# Side-chain replacements in a nanobody designed against a DUF1364 family protein

The starting design is a 126-residue nanobody (VHH) modelled against a DUF1364 family protein, where it lies across a loop and the neighbouring helices.

Target sequence: MMLKAPVYRSSRWLAAVRSLECCVMCGRYGVQAAHRNEGKGMARKVDDCLTAALCPDCHREIDNGHGLTREERRQRMDAAIIETIAQLARRGLIRVE

Starting nanobody: EVQLVESGGGVVQPGGSLRLSCAASGFTSNRGMAYWYRQAAGIERELIASISYSGLTFYVDSVKGRFTISRDNSENTMYLQMNSLRAEDTGLYYCARYSYELPPSGGDDGTAKLYWGQGTLVTVSS

Folding the sequences together gives this model.
Amino acid sequence: MMLKAPVYRSSRWLAAVRSLECCVMCGRYGVQAAHRNEGKGMARKVDDCLTAALCPDCHREIDNGHGLTREERRQRMDAAIIETIAQLARRGLIRVE
Amino acid sequence: EVQLVESGGGVVQPGGSLRLSCAASGFTSNRGMAYWYRQAAGIERELIASISYSGLTFYVDSVKGRFTISRDNSENTMYLQMNSLRAEDTGLYYCARYSYELPPSGGDDGTAKLYWGQGTLVTVSS
Repeated sequence: MMLKAPVYRSSRWLAAVRSLECCVMCGRYGVQAAHRNEGKGMARKVDDCLTAALCPDCHREIDNGHGLTREERRQRMDAAIIETIAQLARRGLIRVE
Repeated sequence: EVQLVESGGGVVQPGGSLRLSCAASGFTSNRGMAYWYRQAAGIERELIASISYSGLTFYVDSVKGRFTISRDNSENTMYLQMNSLRAEDTGLYYCARYSYELPPSGGDDGTAKLYWGQGTLVTVSS
């Protein structure tokens, strides 16, 4: 039996994240929609709204940062997601109806 | 080339205040996260605060309520207001930002690297 609250999936959300253009960590042009890493196994799907606008290099650093603890990586990803949401809202790419 | 310059450190008595500044230059964009770290003698650098382009802040528990991070995006400058300073706040304070670094061979296989300034010394003593 499937969970009552399935994973939020939206290609439009992911496209909006990519349209922000600048990495929220380093500012470099060219971003992916980087999903929150919820644990072991990258195959586990995370809500599309829990994504950060990150360039590939910053995405790798958060996922695999060599000097960072698991807690530090999580904090940095969560901050990046919140900043991404703030930018989406300020640009009118997400709104409350 | 990227450069980060910290300033504003000095000697203060316990309970005193200092305001640190960090000027960034050579970055192609001022839109990234900015961080303050500190390093006491014999200890690795520790993150103490961060701020996003939109003004989202984070503080470690040991500085919450005493330190305030801020940024001026038009001047590409970040600040740390430090109040109610304690002896354990003594250390070298660094600002830091991520930037993209191309490999020597060029191409798309660069890395994200955290760039640091030289640090500014804060000494809290009577």

Residues are numbered sequentially along each chain, not by an antibody scheme. In CDR1, M33 forms backbone hydrogen bonds with target loop residues V24 and M25. CDR2 meets the target helix bearing I82, E83 and R90, and framework residues Y35 and Y37 contact target R76. CDR3 reaches from the loop to target D57 and C58.

All structures and outcomes here come from computational predictions of the interface, not from measurements. Each mutant is made from, and compared with, the best design so far, called the reference.

## S54R

S54R is predicted to weaken affinity for the target greatly. In CDR2, S54 hydrogen-bonds to target E83 and R90 through both side chain and backbone. The mutant cannot be placed reliably, but a long, positive side chain may crowd this site and repel R90. The starting design remains the reference.

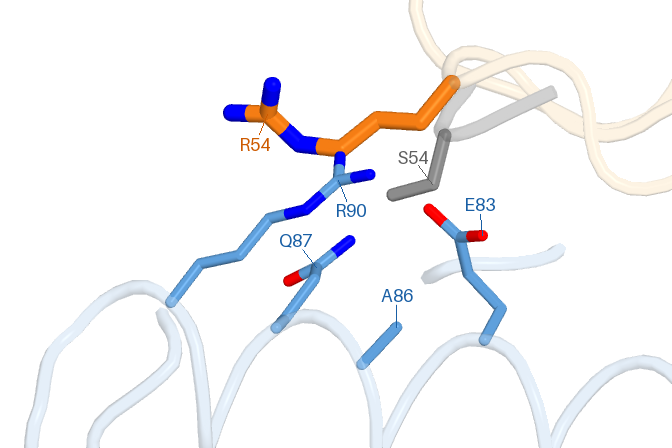
S54R is shown with the old side chain in gray, the new one in orange, and target E83, A86, Q87 and R90 in blue. These views use one predicted model apiece and draw its polar contacts as dashes; the discussion ignores those that don't recur across predictions.

## Y53K

Y53K on the binder takes predicted binding far below the reference. This CDR2 tyrosine only grazes target E83, and the lysine mutant yields no dependable bound model. So light a contact does not explain the loss. Y53 stays.

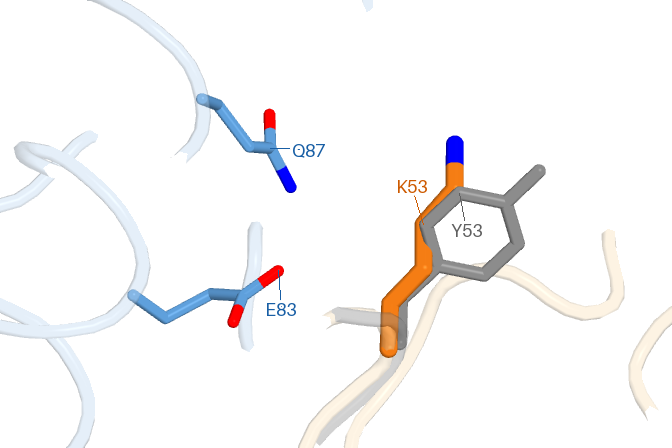
Y53K is shown beside target E83 and Q87.

## G110Q

For G110Q, computed binding to the target is about steady. Glycine and glutamine at this CDR3 position both just brush target D57 and R60, which suggests a peripheral site. Binder Y100 gains contact with target C26 without evident benefit, and the replacement is not kept.

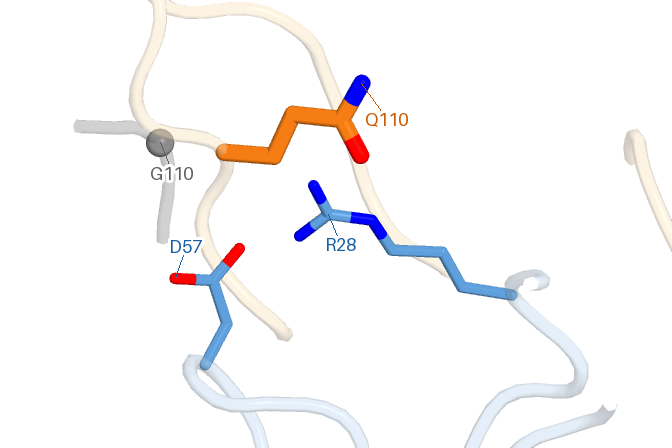
G110Q is shown with target R28 and D57.

## R31S

R31S sharply weakens predicted affinity. In CDR1, R31 rests against target C22 and lies near the positive charge of target R91. Serine removes that possible repulsion, yet the mutant has no reliable placement. The arginine's packing may be worth more than its charge costs, and R31 is retained.

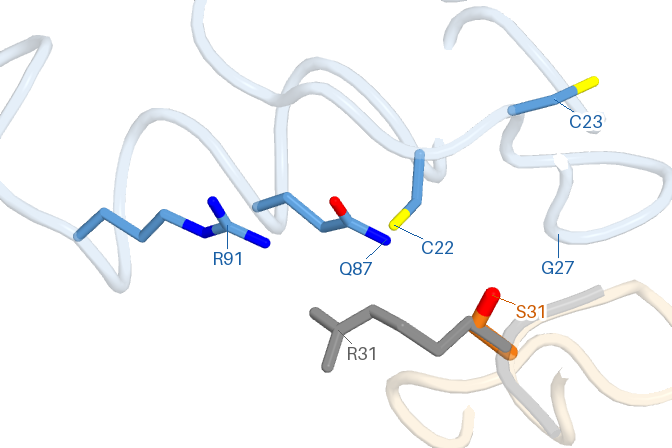
R31S is shown among target C22, C23, G27, Q87 and R91.

## S52T

With S52T on the binder, modelled binding is up against the reference. Like serine, threonine at this CDR2 position lies against target E83 and hydrogen-bonds to it. Elsewhere, binder S50 gains a hydrogen bond to target Q75, while the backbone of binder S54 loses its bond to target R90. The added methyl group may steady the hydroxyl beside E83. S52T is carried forward.

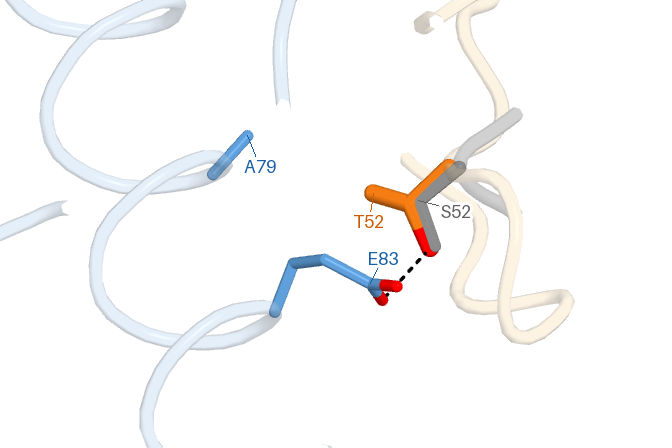
S52T is shown next to target A79 and E83.

## Y98K

For Y98K, predicted binding is lower. In CDR3, Y98 contacts target M25, C26, E61 and R76, and hydrogen-bonds to R76. Lysine keeps the M25 and C26 contacts, reaches target C58 and forms a salt bridge with E61, but it brings a positive charge close to R76. Contacts also shift at binder Y100, T111 and A112. Repulsion and loss of the ring plausibly outweigh the salt bridge, and the reference is unchanged.

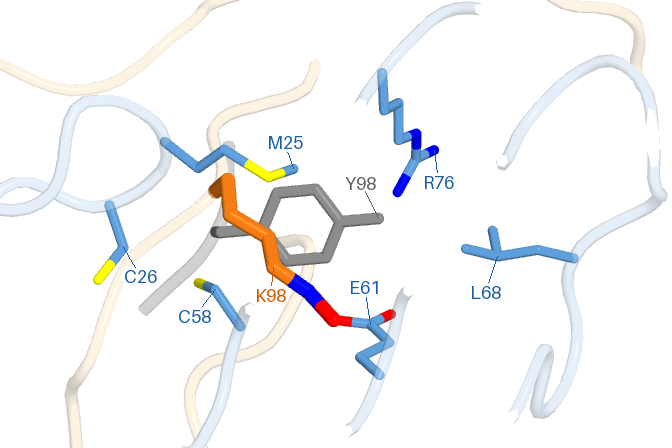
Y98K is shown with target M25, C26, C58, E61, L68 and R76.

## S54W

S54W is expected to weaken affinity severely. Tryptophan keeps the backbone hydrogen bond to target E83 and spreads over target E83, Q87 and R90, but the serine's side-chain bonds to E83 and R90 are gone. Together with S54R, this suggests that bulk cannot substitute for a small, well-placed hydroxyl. S54 stays.

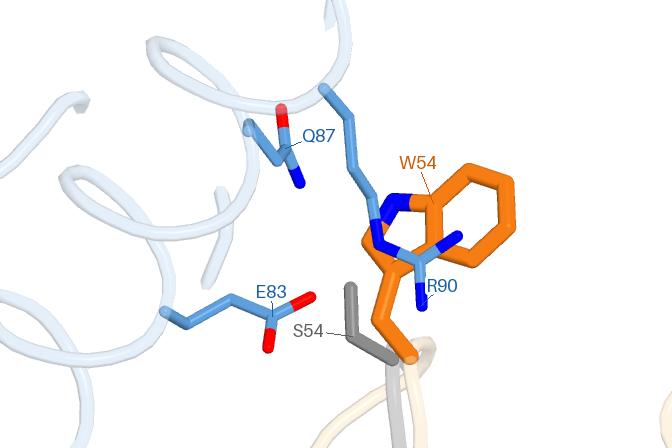
S54W is shown against target E83, Q87 and R90.

## Y98D

Y98D on the binder sends computed binding far down relative to the reference. No trustworthy complex is obtained, so the new contacts are unknown. Aspartate is probably too short to cover the surface that tyrosine spans, and its charge may repel target E61. The replacement is dropped.

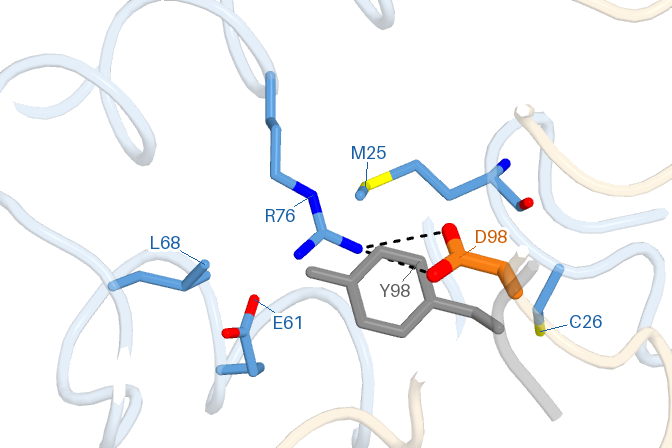
Y98D is shown with target M25, C26, E61, L68 and R76.

## Y98F

For Y98F, modelled binding is lower. Phenylalanine, which lacks only the hydroxyl, contacts target M25 and C58 but loses the hydrogen bond to target R76 and the packing against C26, E61 and R76. The bond from binder S50 to target Q75 also disappears. The hydroxyl appears to help seat the ring, and tyrosine is kept.

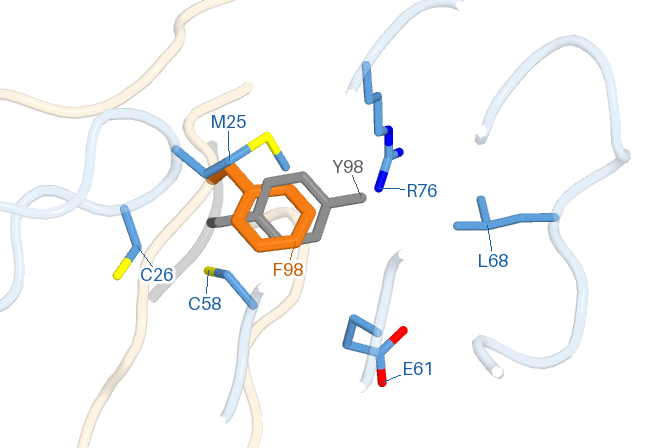
Y98F is shown among target M25, C26, C58, E61, L68 and R76.

## G32I

G32I greatly weakens predicted affinity. In CDR1, G32 skims the target loop from V24 to G27. Isoleucine presses against target M25 and C26, but binder M33 loses its backbone bond to M25. Binder S29 and R31 also lose their contacts with target G27 and C22, respectively. The branched side chain seems to wedge the loops apart, and glycine stays.

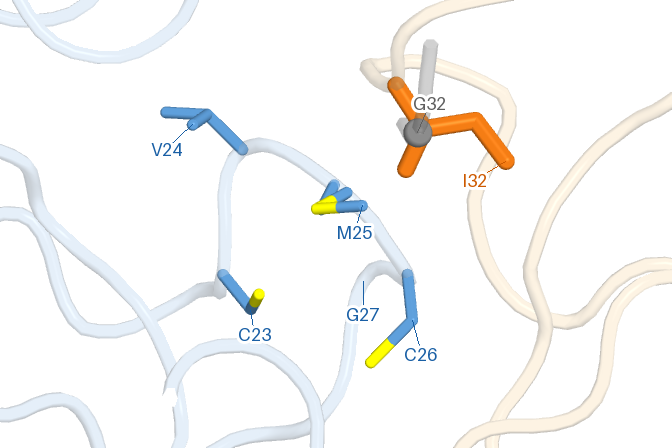
G32I is shown along target residues C23 to G27.

## L56I

L56I on the binder raises predicted binding above the reference. Both isomers at this CDR2 position sit against target I82. Binder T52 gains contact with target A79, while binder S50 loses its bond to target Q75. Branching nearer the backbone may let CDR2 fit the helix more closely. L56I joins S52T in the reference.

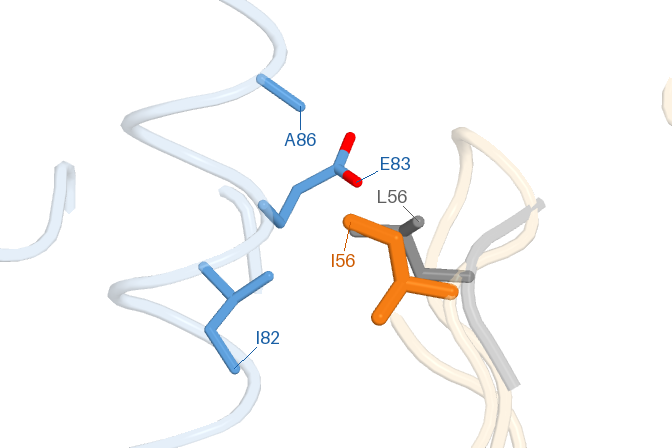
L56I is shown beside target I82, E83 and A86.

## Y98E

For Y98E, expected binding is much lower. Glutamate retains contact with target M25 and C26 and forms a salt bridge with target R76, which binder L114 now also touches. However, the tyrosine's packing against target E61 and R76 is lost. Between these opposite charges, a side chain attracted to one is probably repelled by the other, consistent with the lysine and aspartate mutants. Y98 remains.

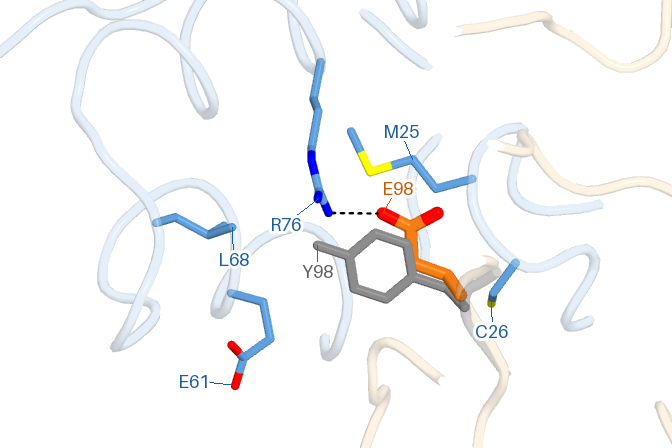
Y98E is shown with target M25, C26, E61, L68 and R76.

## D109W

D109W weakens computed affinity by a wide margin. In CDR3, D109 has no persistent contact with the target, and the mutant's binding position is uncertain. The contacts offer no explanation, although tryptophan might disturb the shape of CDR3. The replacement is not kept.

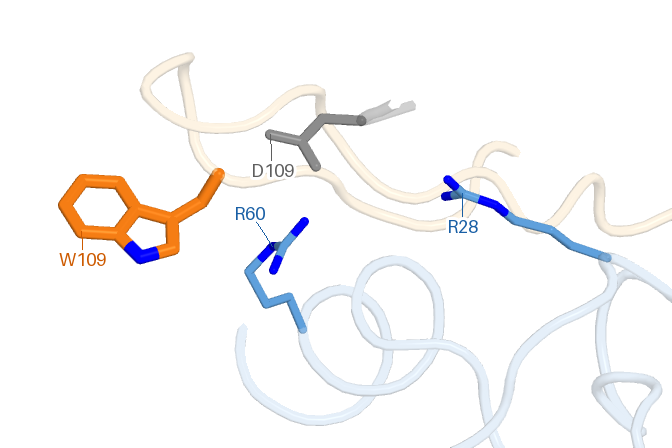
The D109W mutant is laid onto the reference's pose, with target R28 and R60 drawn.

## S99M

With S99M on the binder, predicted binding is roughly flat against the reference. Serine and methionine at this CDR3 position each make only marginal contact with target C26, so the extra length apparently adds little to the interface. S99 stays.

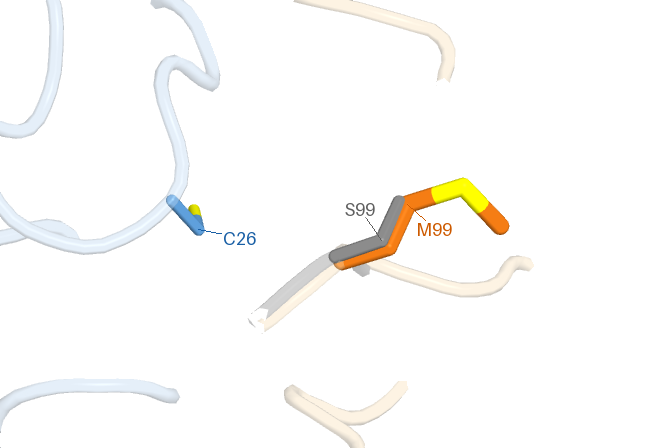
S99M is shown near target C26.

## F58I

For F58I, modelled binding is essentially steady. In CDR2, F58 lies against target Q75. Isoleucine holds that contact and adds target A79, while binder I56 gains contact with target E83. An aromatic ring seems unnecessary here, but the new contacts bring no clear advantage, and the reference keeps F58.

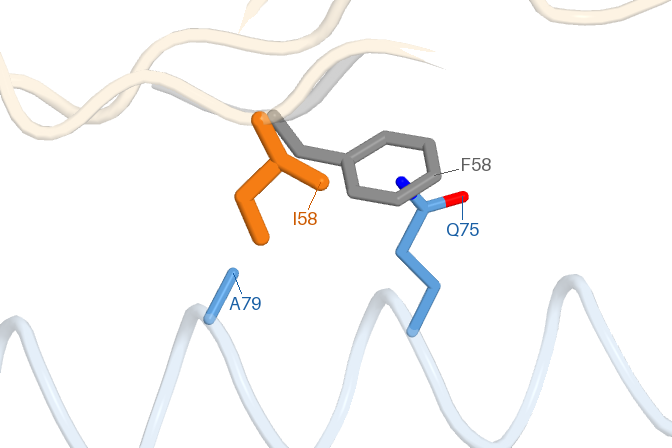
F58I is shown with target Q75 and A79.

## A112S

A112S is predicted to improve affinity for the target. In CDR3, alanine contacts target D57 and C58, whereas serine rests against target C26. Binder Y98 gains a hydrogen bond to target E61, and the backbone of binder Y100 bonds to that of C26. Farther away, binder I56 gains contact with target E83 and binder S29 loses contact with target G27. The benefit may be indirect, arising from a better-seated CDR3. A112S is carried forward.

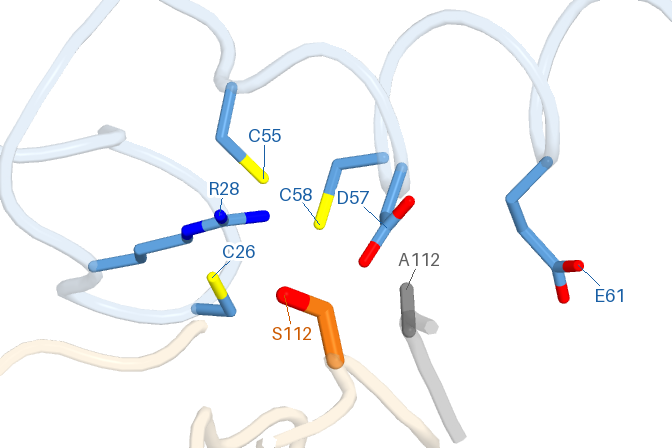
A112S is shown among target C26, R28, C55, D57, C58 and E61.

## S52T, L56I and A112S together

The best design overall carries S52T, L56I and A112S. Its predicted binding is far better than that of the starting design, and its interface is modelled with confidence.

Final nanobody: EVQLVESGGGVVQPGGSLRLSCAASGFTSNRGMAYWYRQAAGIERELIASITYSGITFYVDSVKGRFTISRDNSENTMYLQMNSLRAEDTGLYYCARYSYELPPSGGDDGTSKLYWGQGTLVTVSS

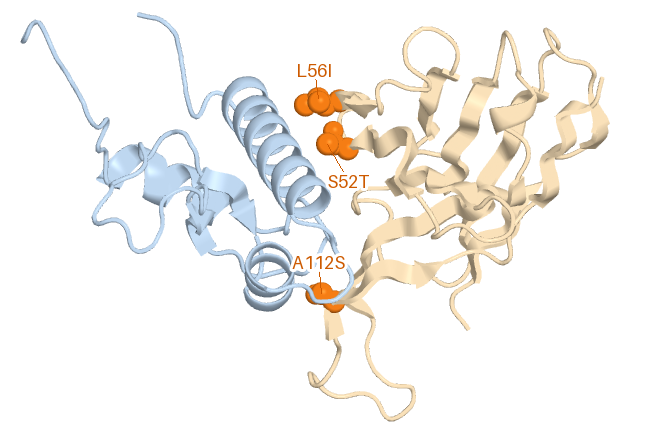
The whole final complex is shown with the target in pale blue, the binder in pale orange and the side chains that differ from the start as orange spheres.

## What the target wants from a binder

Along the target helix, the predictions favor small hydroxyl side chains at binder positions 52 and 54: threonine bonding to target E83, and serine bridging E83 and R90. Isoleucine is preferred to leucine at binder 56, against target I82, while position 58 accepts phenylalanine or isoleucine.

At the target loop, they favor a close backbone approach, with glycine at binder 32 and serine at 112. In the final model, the backbones of binder M33 and Y100 bond to target M25 and C26, respectively. Binder position 98 is best served by tyrosine, whose ring covers M25 and C26 while its hydroxyl reaches target E61 and R76. Binder Y35 and Y37 also contact R76, although neither is varied here.

The predictions argue against a charge or a missing hydroxyl at binder 98, and against bulk at 32 or 54. They also favor keeping binder R31, Y53 and D109 over the replacements tried, a reminder that a residue with little visible contact is not necessarily free to change.